# A Helical Minibinder Against Testis Expressed 9

The binder covers a long helical surface of Testis expressed 9, from Archelosauria, where leucines, alanines and a tyrosine lie among charged and polar side chains.

Target sequence: MQHSQTEKYKVLSQEANSKSAGLQQEELENLKRVQKQAATSQSATEVRLNRALEEAERYKVELNRLKQSNKMHIEAARMLSFTEEEFMKALEWGNH

Starting binder, 89 residues: GLEEVIREMRRLFRRFFRLDERLARLRRRARRGDEEAAEEAEEVVRELRRLIKRIMKVHKRLEKALEESIAREIERLRGRSGGEEEENN

Predicted structure:
């Protein structure tokens, strides 16, 4: 029957189209996965960089504190010929 | 002695600031998308971490050396107030 054979061609055509669409969708999902992985890697690098820069800033703050303390201690050492009272007074303003 | 510790501290501070200047240049390049600069910046920060630890150790040596010098000077002044210490040496 020509009508029956026409129906077979429609079914085979629909199966071929569905299979092709499935392959395209799978390929699209693979591309999305690769793109997401690359973006995630770039974002992780930026997070690590920002954390490293914040760590460096903390070290700079600590260095400035040590620099001030070091300056006061050196000045106190140069003032060792003071009387005992004057010397202890100079040390107290270094501790505040 | 105390002078030697002070000299080492100054050397370490200069090295720290020079690394910080390099870090500032690397940060500008990394913000423009230079991935190699970002990796170099992380390496510089690891070096700063090691350096700050050494600076803290040297700073403790400075504090101890200064305390010892102060203690010696205070004892010298008290000995002068005590009078007749001179003739023994």
């Amino acid at each position: 029957m020509q009508h029956s054979q026409t129906e077979k061609y429609k079914v085979l055509s629909q199966e071929a189209n569905s299979k092709s669409a499935g392959l395209q969708q799978e390929e699209l999902e693979n591309l999305k996965r690769v793109q997401k992985q690359a973006a995630t890697s770039q974002s992780a690098t930026e997070v690590r960089l920002n954390r490293a820069l914040e760590e460096a800033e903390r070290y700079k703050v600590e260095l400035n504190r040590l620099k001030q303390s070091n300056k006061m201690h050196i000045e106190a050492a140069r003032m060792l010929s003071f009387t005992e009272e004057e010397f202890m007074k100079a040390l107290e303003w270094g501790n505040h | 002695g105390l002078e030697e510790v002070i000299r080492e501290m100054r050397r370490l501070f200069r090295r720290f600031f020079r690394l910080d200047e390099r870090l500032a240049r690397l940060r500008r390049r990394a913000r423009r998308g230079d991935e190699e600069a970002a990796e170099e910046a992380e390496e510089v920060v690891r070096e700063l971490r090691r350096l700050i630890k050494r600076i803290m150790k040297v700073h403790k040596r400075l504090e101890k050396a200064l305390e010892e010098s102060i203690a010696r000077e205070i004892e010298r002044l008290r000995g002068r107030s005590g009078g007749e210490e001179e003739e023994n040496n």

Two binder helices run along this surface, from around target Arg48 to Leu80. Every structure here is predicted, and every verdict on binding is computed from those structures rather than measured. Each round alters the incumbent, the best design so far.

## Asp20Asn

Binder Asp20, in the first helix, forms a salt bridge with target Lys60. Would Asp20Asn strengthen the binder's grip?

No, the predicted grip weakens sharply, and the variant cannot be placed reliably. Asparagine keeps the size but loses the charge, so the salt bridge probably matters. Asp20 stays.

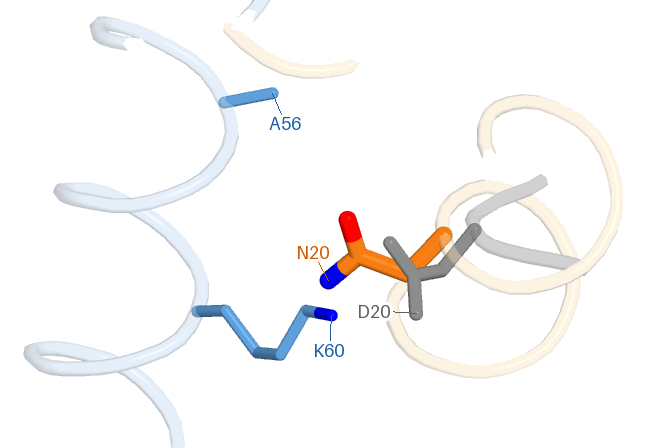
Asp20Asn, laid onto the incumbent's pose, with the old side chain gray, the new one orange, and target Ala56 and Lys60 blue. Each close-up shows one of several predicted models, with close polar atoms joined by dashes; a bond that most other predictions lack is treated as absent in the text.

## Ile6Phe/Glu73Phe

Binder Ile6, in the first helix, grazes target Ile74, while Glu73, in the second, rests on target Leu80. Does binding survive Ile6Phe/Glu73Phe intact?

Yes, and it is predicted to improve, making this the incumbent. Phe6 meets target Asn70, His73 and Ile74, and Phe73 covers target Leu80, Thr83 and Glu84. The rings plausibly bury more surface, though either could be responsible.

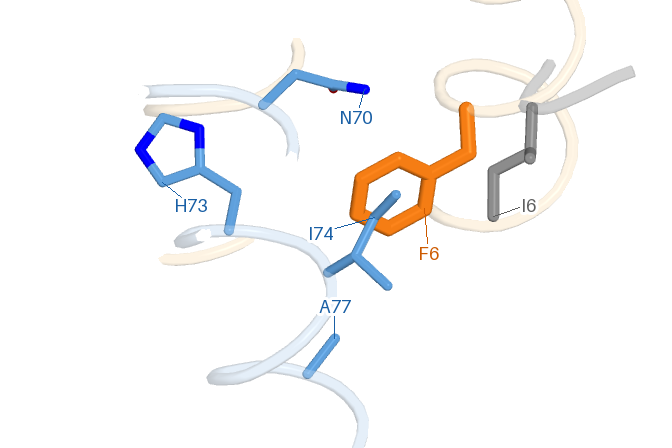
Ile6Phe beside target Asn70, His73, Ile74 and Ala77.

## Ala38Val/Ile70Pro

In the binder's second helix, Ala38 brushes target Leu49 and Ile70 brushes target Leu80. Is Ala38Val/Ile70Pro likely to strengthen binding?

No, the prediction is roughly neutral, and the incumbent stands. Val38 reaches target Thr45, Arg48 and Leu49, while Pro70 makes no lasting contact. Proline disrupts helices, so a gain and a cost may cancel.

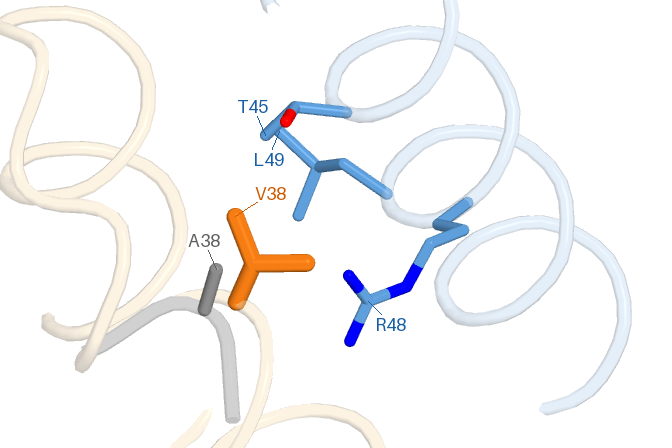
Ala38Val near target Thr45, Arg48 and Leu49, with the old binder laid onto the new pose.

## Phe13Val/Leu48Tyr/Met56Gly/Phe73His

Binder Phe13 lies against target Leu63, Leu66, Lys67 and Asn70, and Phe73 against target Leu80, Thr83 and Glu84. Binder Leu48 skims target Ala56 and Tyr59, and Met56 skims target Glu62 and Leu66. Would these four substitutions be a step backward?

Yes, predicted binding worsens greatly, with no dependable arrangement, and all are dropped. Lost aromatic packing or a helix loosened by glycine could contribute, but neither is isolated.

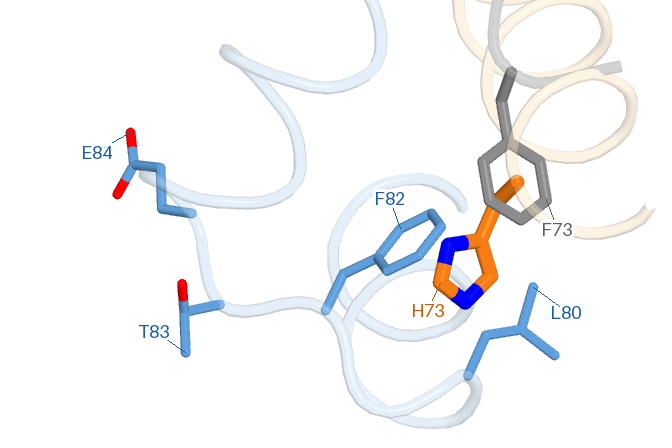
Phe73His beside target Leu80, Phe82, Thr83 and Glu84.

## Ala38Val

Binder Ala38 still only just reaches target Leu49. Would Ala38Val alone strengthen the grip?

Yes, it strengthens modelled binding and joins the incumbent. Valine again contacts target Thr45, Arg48 and Leu49, probably filling space that alanine leaves empty. This suggests that the proline masked its benefit earlier.

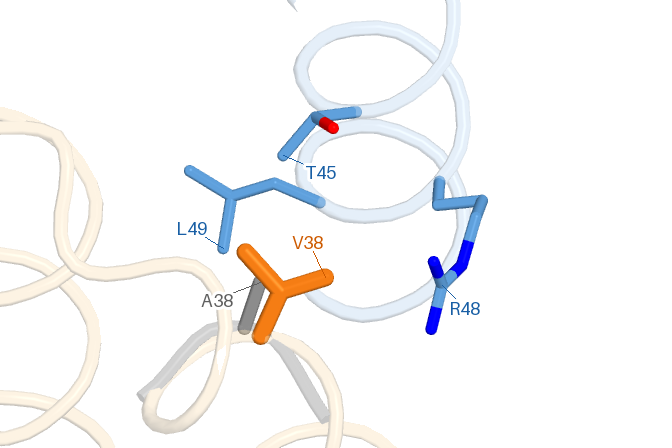
Ala38Val against target Thr45, Arg48 and Leu49, with the old binder laid onto the new pose.

## Arg80Gly

Binder Arg80, late in the second helix, leans on target Phe87 and Leu91. Does binding survive Arg80Gly intact?

Yes, essentially intact in the prediction. Glycine gives up those contacts, so they appear dispensable. With no gain, the incumbent keeps Arg80.

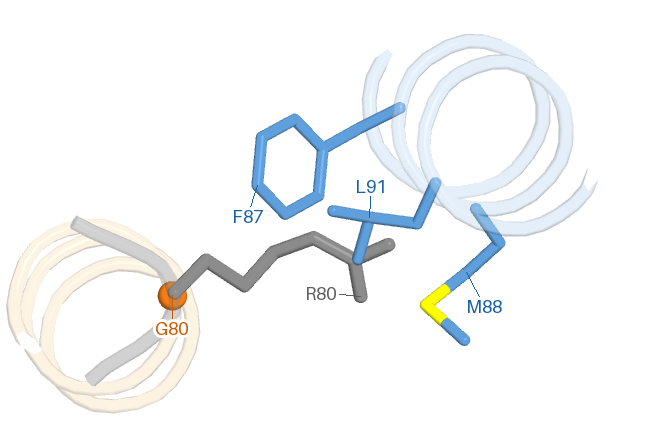
Arg80Gly near target Phe87, Met88 and Leu91.

## Ile52Val

Binder Ile52 sits mid-interface against target Tyr59, Glu62 and Leu63. Is Ile52Val likely to strengthen binding?

No, it is expected to weaken it, so Ile52 stays. Valine loses target Glu62. Elsewhere, binder Met56 gains target Leu66, but binder Phe13 and Phe73 shed contacts. Isoleucine's extra carbon apparently helps seat the helices.

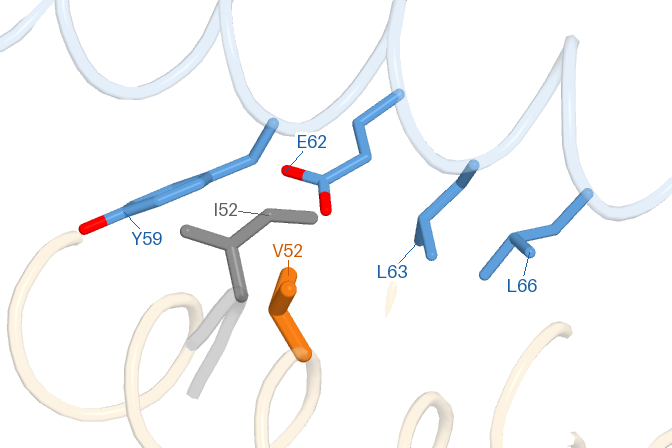
Ile52Val among target Tyr59, Glu62, Leu63 and Leu66.

## Glu42Lys

Binder Glu42, in the second helix, forms a salt bridge with target Arg48. Would Glu42Lys be a step backward?

Yes, computed binding worsens severely, and Glu42 stays. Lysine puts a positive charge beside the arginine, and binder Val38 loses target Thr45, Arg48 and Leu49. Repulsion probably pries this end open.

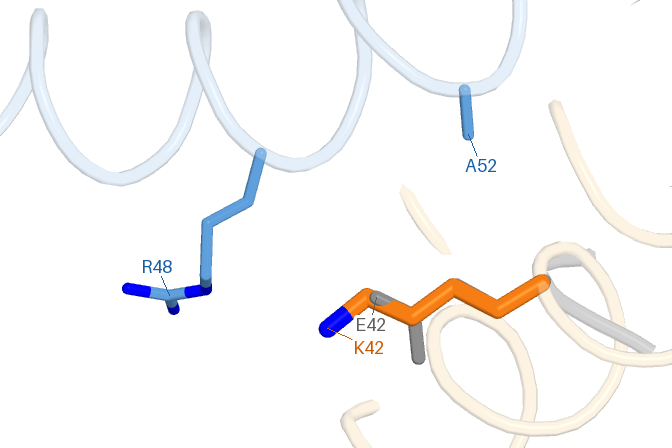
Glu42Lys beside target Arg48 and Ala52.

## Phe13Tyr/Ala30Glu

In the binder's first helix, Phe13 touches target Leu63, Lys67 and Asn70, and Ala30 touches target Leu49. Would Phe13Tyr/Ala30Glu tighten the grip?

No, the predicted grip weakens, and neither is kept. Tyr13 loses target Asn70, while Glu30 keeps its leucine contact but approaches the like-charged target Glu46. Binder His59 gains a hydrogen bond to target Asn70, yet packing thins elsewhere. Either the added hydroxyl or the repulsion could be responsible.

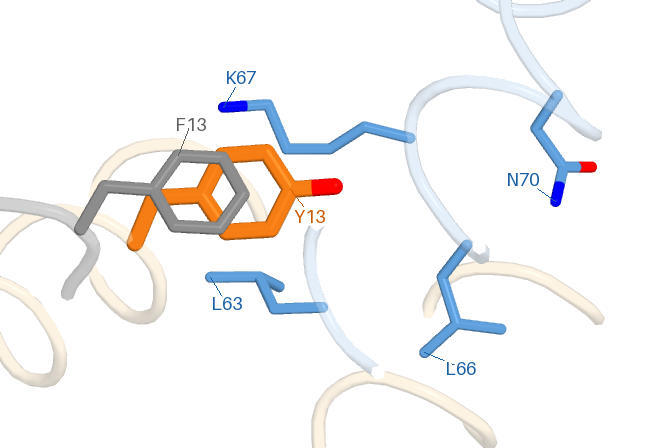
Phe13Tyr beside target Leu63, Leu66, Lys67 and Asn70.

## Glu39Arg/His59Asp/Ser69Glu/Phe73Tyr

Binder Glu39 and Ser69 graze target Arg48 and Leu80, respectively. Binder His59 touches target Leu66 and hydrogen-bonds to target Ser69, while Phe73 covers target Leu80, Thr83 and Glu84. Does binding survive all four substitutions intact?

Yes, and it improves in the model, giving a new incumbent. Asp59 retains the leucine contact and hydrogen-bonds to target Ser69 and His73, while binder Ile55 and Met56 settle against target Leu66. Arg39 and Glu69 remain marginal, and Tyr73 keeps only target Leu80. The added hydrogen bond may help, but no substitution can claim the credit alone.

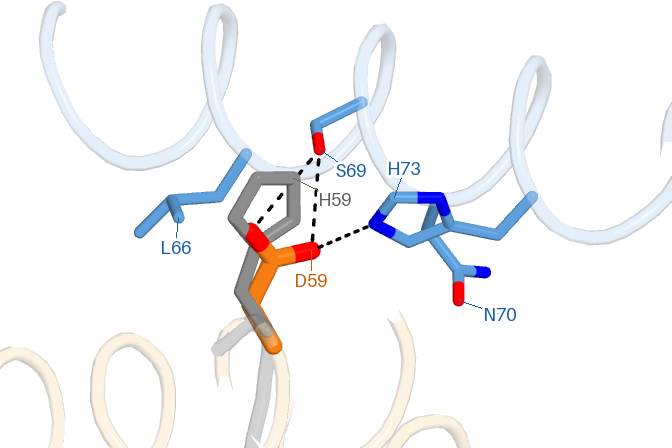
His59Asp beside target Leu66, Ser69, Asn70 and His73.

## Arg18Lys/Val38Glu/Ala41Ile/Asp59Arg

Binder Arg18 has no stable target contact, and Ala41 skims target Leu49. Val38 touches target Thr45, Arg48 and Leu49, and Asp59 bonds to target Ser69 and His73. Is this set likely to strengthen binding?

No, predicted binding weakens, and the incumbent holds. Glu38 keeps only target Leu49, and Arg59 loses the bond to target His73. Ile41 finds target Leu53, Lys18 stays uninvolved, and other packing shifts. The losses at binder positions 38 and 59 are plausible causes, though not separable.

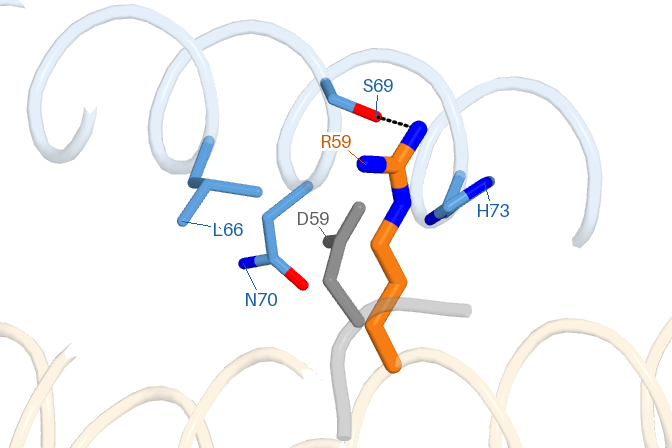
Asp59Arg beside target Leu66, Ser69, Asn70 and His73.

## Glu35Leu

Binder Glu35, at the interface's edge, hydrogen-bonds to target Ser41. Would Glu35Leu be a step backward?

No, the prediction is more like standing still, and Glu35 remains. Leucine exchanges the bond for contact with target Thr45, apparently an even trade.

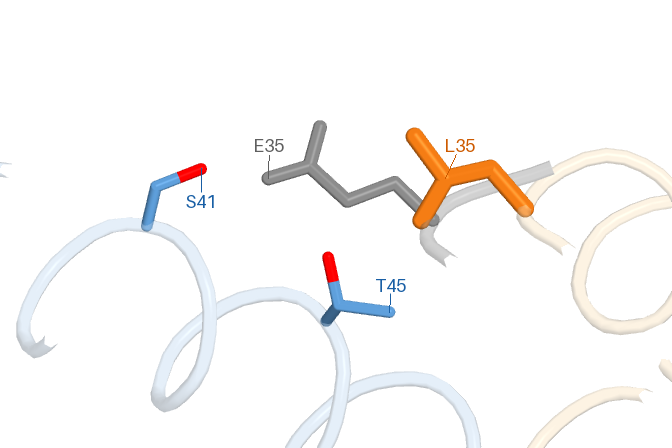
Glu35Leu near target Ser41 and Thr45.

## Val45His/Leu66His/Tyr73Glu/Arg80Val

Binder Val45 meets target Ala52 and Glu55, binder Leu66 meets target His73 and Ala77, and Tyr73 meets target Leu80. Binder Arg80 now lacks a steady partner. Would these substitutions strengthen the grip?

No, the modelled grip weakens drastically, leaving no trustworthy pose, and all are discarded. Putting polar side chains on largely nonpolar patches probably spoils the packing, though individual effects are unknown.

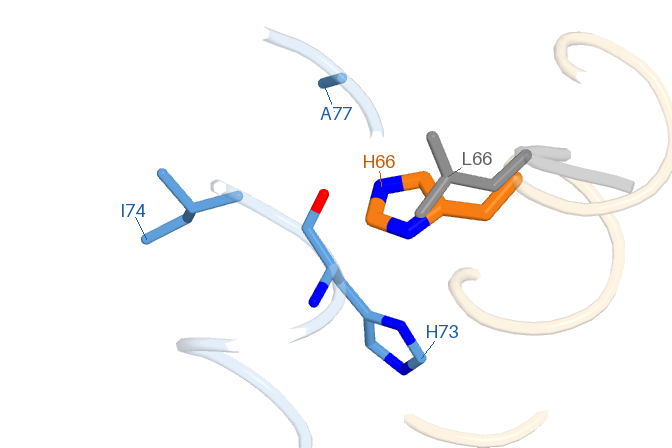
Leu66His, laid onto the incumbent's pose, near target His73, Ile74 and Ala77.

## Phe6Ile

Binder Phe6 now spans target His73, Ile74 and Ala77. Does binding survive the reversion Phe6Ile intact?

No, it is predicted to weaken, so Phe6 stays. Isoleucine reaches only target Ile74, and binder Phe13 loses target Leu66. This isolates a benefit of the ring, probably its broader reach.

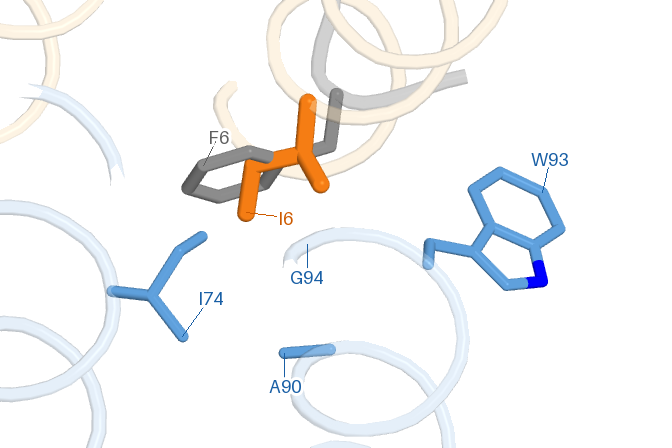
Phe6Ile near target Ile74, Ala90, Trp93 and Gly94, with the old binder laid onto the new pose.

## Phe6Tyr/Phe16Trp/Asp20Lys/Glu42Gln

Binder Phe6 covers target His73, Ile74 and Ala77, and Phe16 covers target Tyr59, Lys60 and Leu63. Binder Asp20 and Glu42 pair with target Lys60 and Arg48. Is changing all four likely to strengthen binding?

No, expected binding falls steeply, no reliable placement emerges, and the incumbent stands. Removing both acids probably hurts, as replacing each did earlier, so the larger rings cannot be judged.

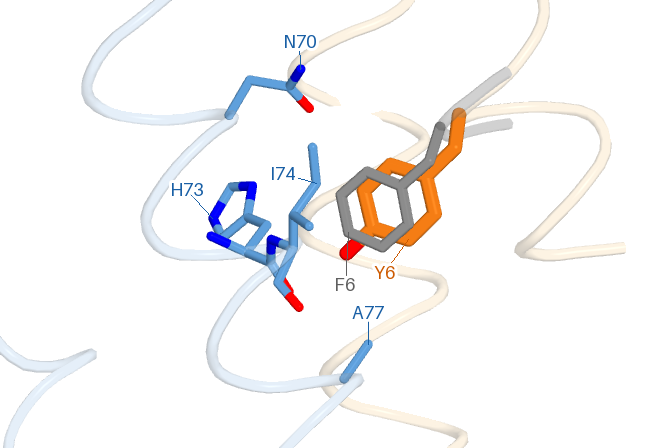
Phe6Tyr beside target Asn70, His73, Ile74 and Ala77.

## Phe6Ile/Ile55Leu

Binder Phe6 rests on target His73, Ile74 and Ala77, and Ile55 on target Leu66. Would Phe6Ile/Ile55Leu be a step backward?

Yes, computed binding worsens, and neither is kept. Leu55 preserves its contact, but Ile6 has no steady partner, although binder Met9 picks up target Asn70. The missing ring is the likelier cause, since that substitution also hurts alone.

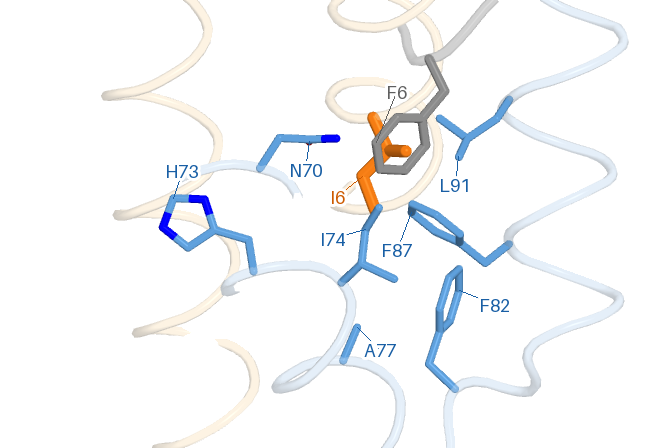
Phe6Ile with target Asn70, His73, Ile74, Ala77, Phe82, Phe87 and Leu91.

## Ile6Phe/Ala38Val/Glu39Arg/His59Asp/Ser69Glu/Glu73Tyr

The best design, reached in the tenth round, carries these six substitutions. It is predicted to bind far better than the start, with a confidently modelled interface.

Final sequence: GLEEVFREMRRLFRRFFRLDERLARLRRRARRGDEEAVREAEEVVRELRRLIKRIMKVDKRLEKALEEEIARYIERLRGRSGGEEEENN

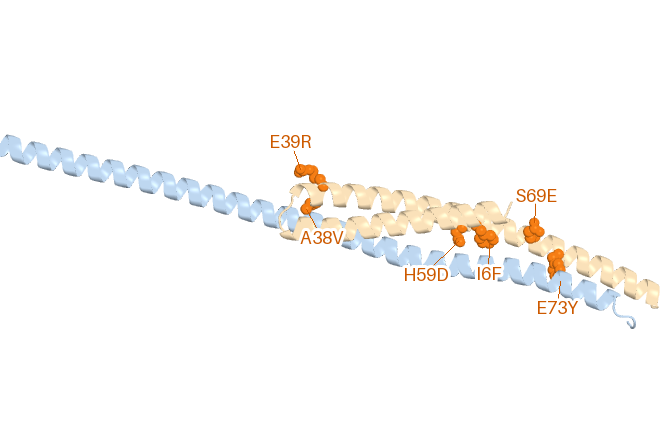
The final complex, with the target pale blue, the binder pale orange, and side chains that differ from the start as orange spheres.

What does this target want? The predictions favor a nonpolar core, with binder Phe13, Phe16 and Ile52 around target Tyr59 and Leu63. They favor acids at binder positions 20 and 42, facing target Lys60 and Arg48. Toward the ends, they prefer phenylalanine at binder position 6, over target Ile74, and valine at 38, against target Leu49. Binder Asp59 appears to suit target Ser69 and His73, and nonpolar packing appears useful at binder positions 45, 66 and 73, though that evidence comes from combined substitutions.

Binder positions 35 and 80 seem tolerant. The predictions argue against shortening binder Ile52, removing the ring of Phe6 and, above all, giving up either salt bridge.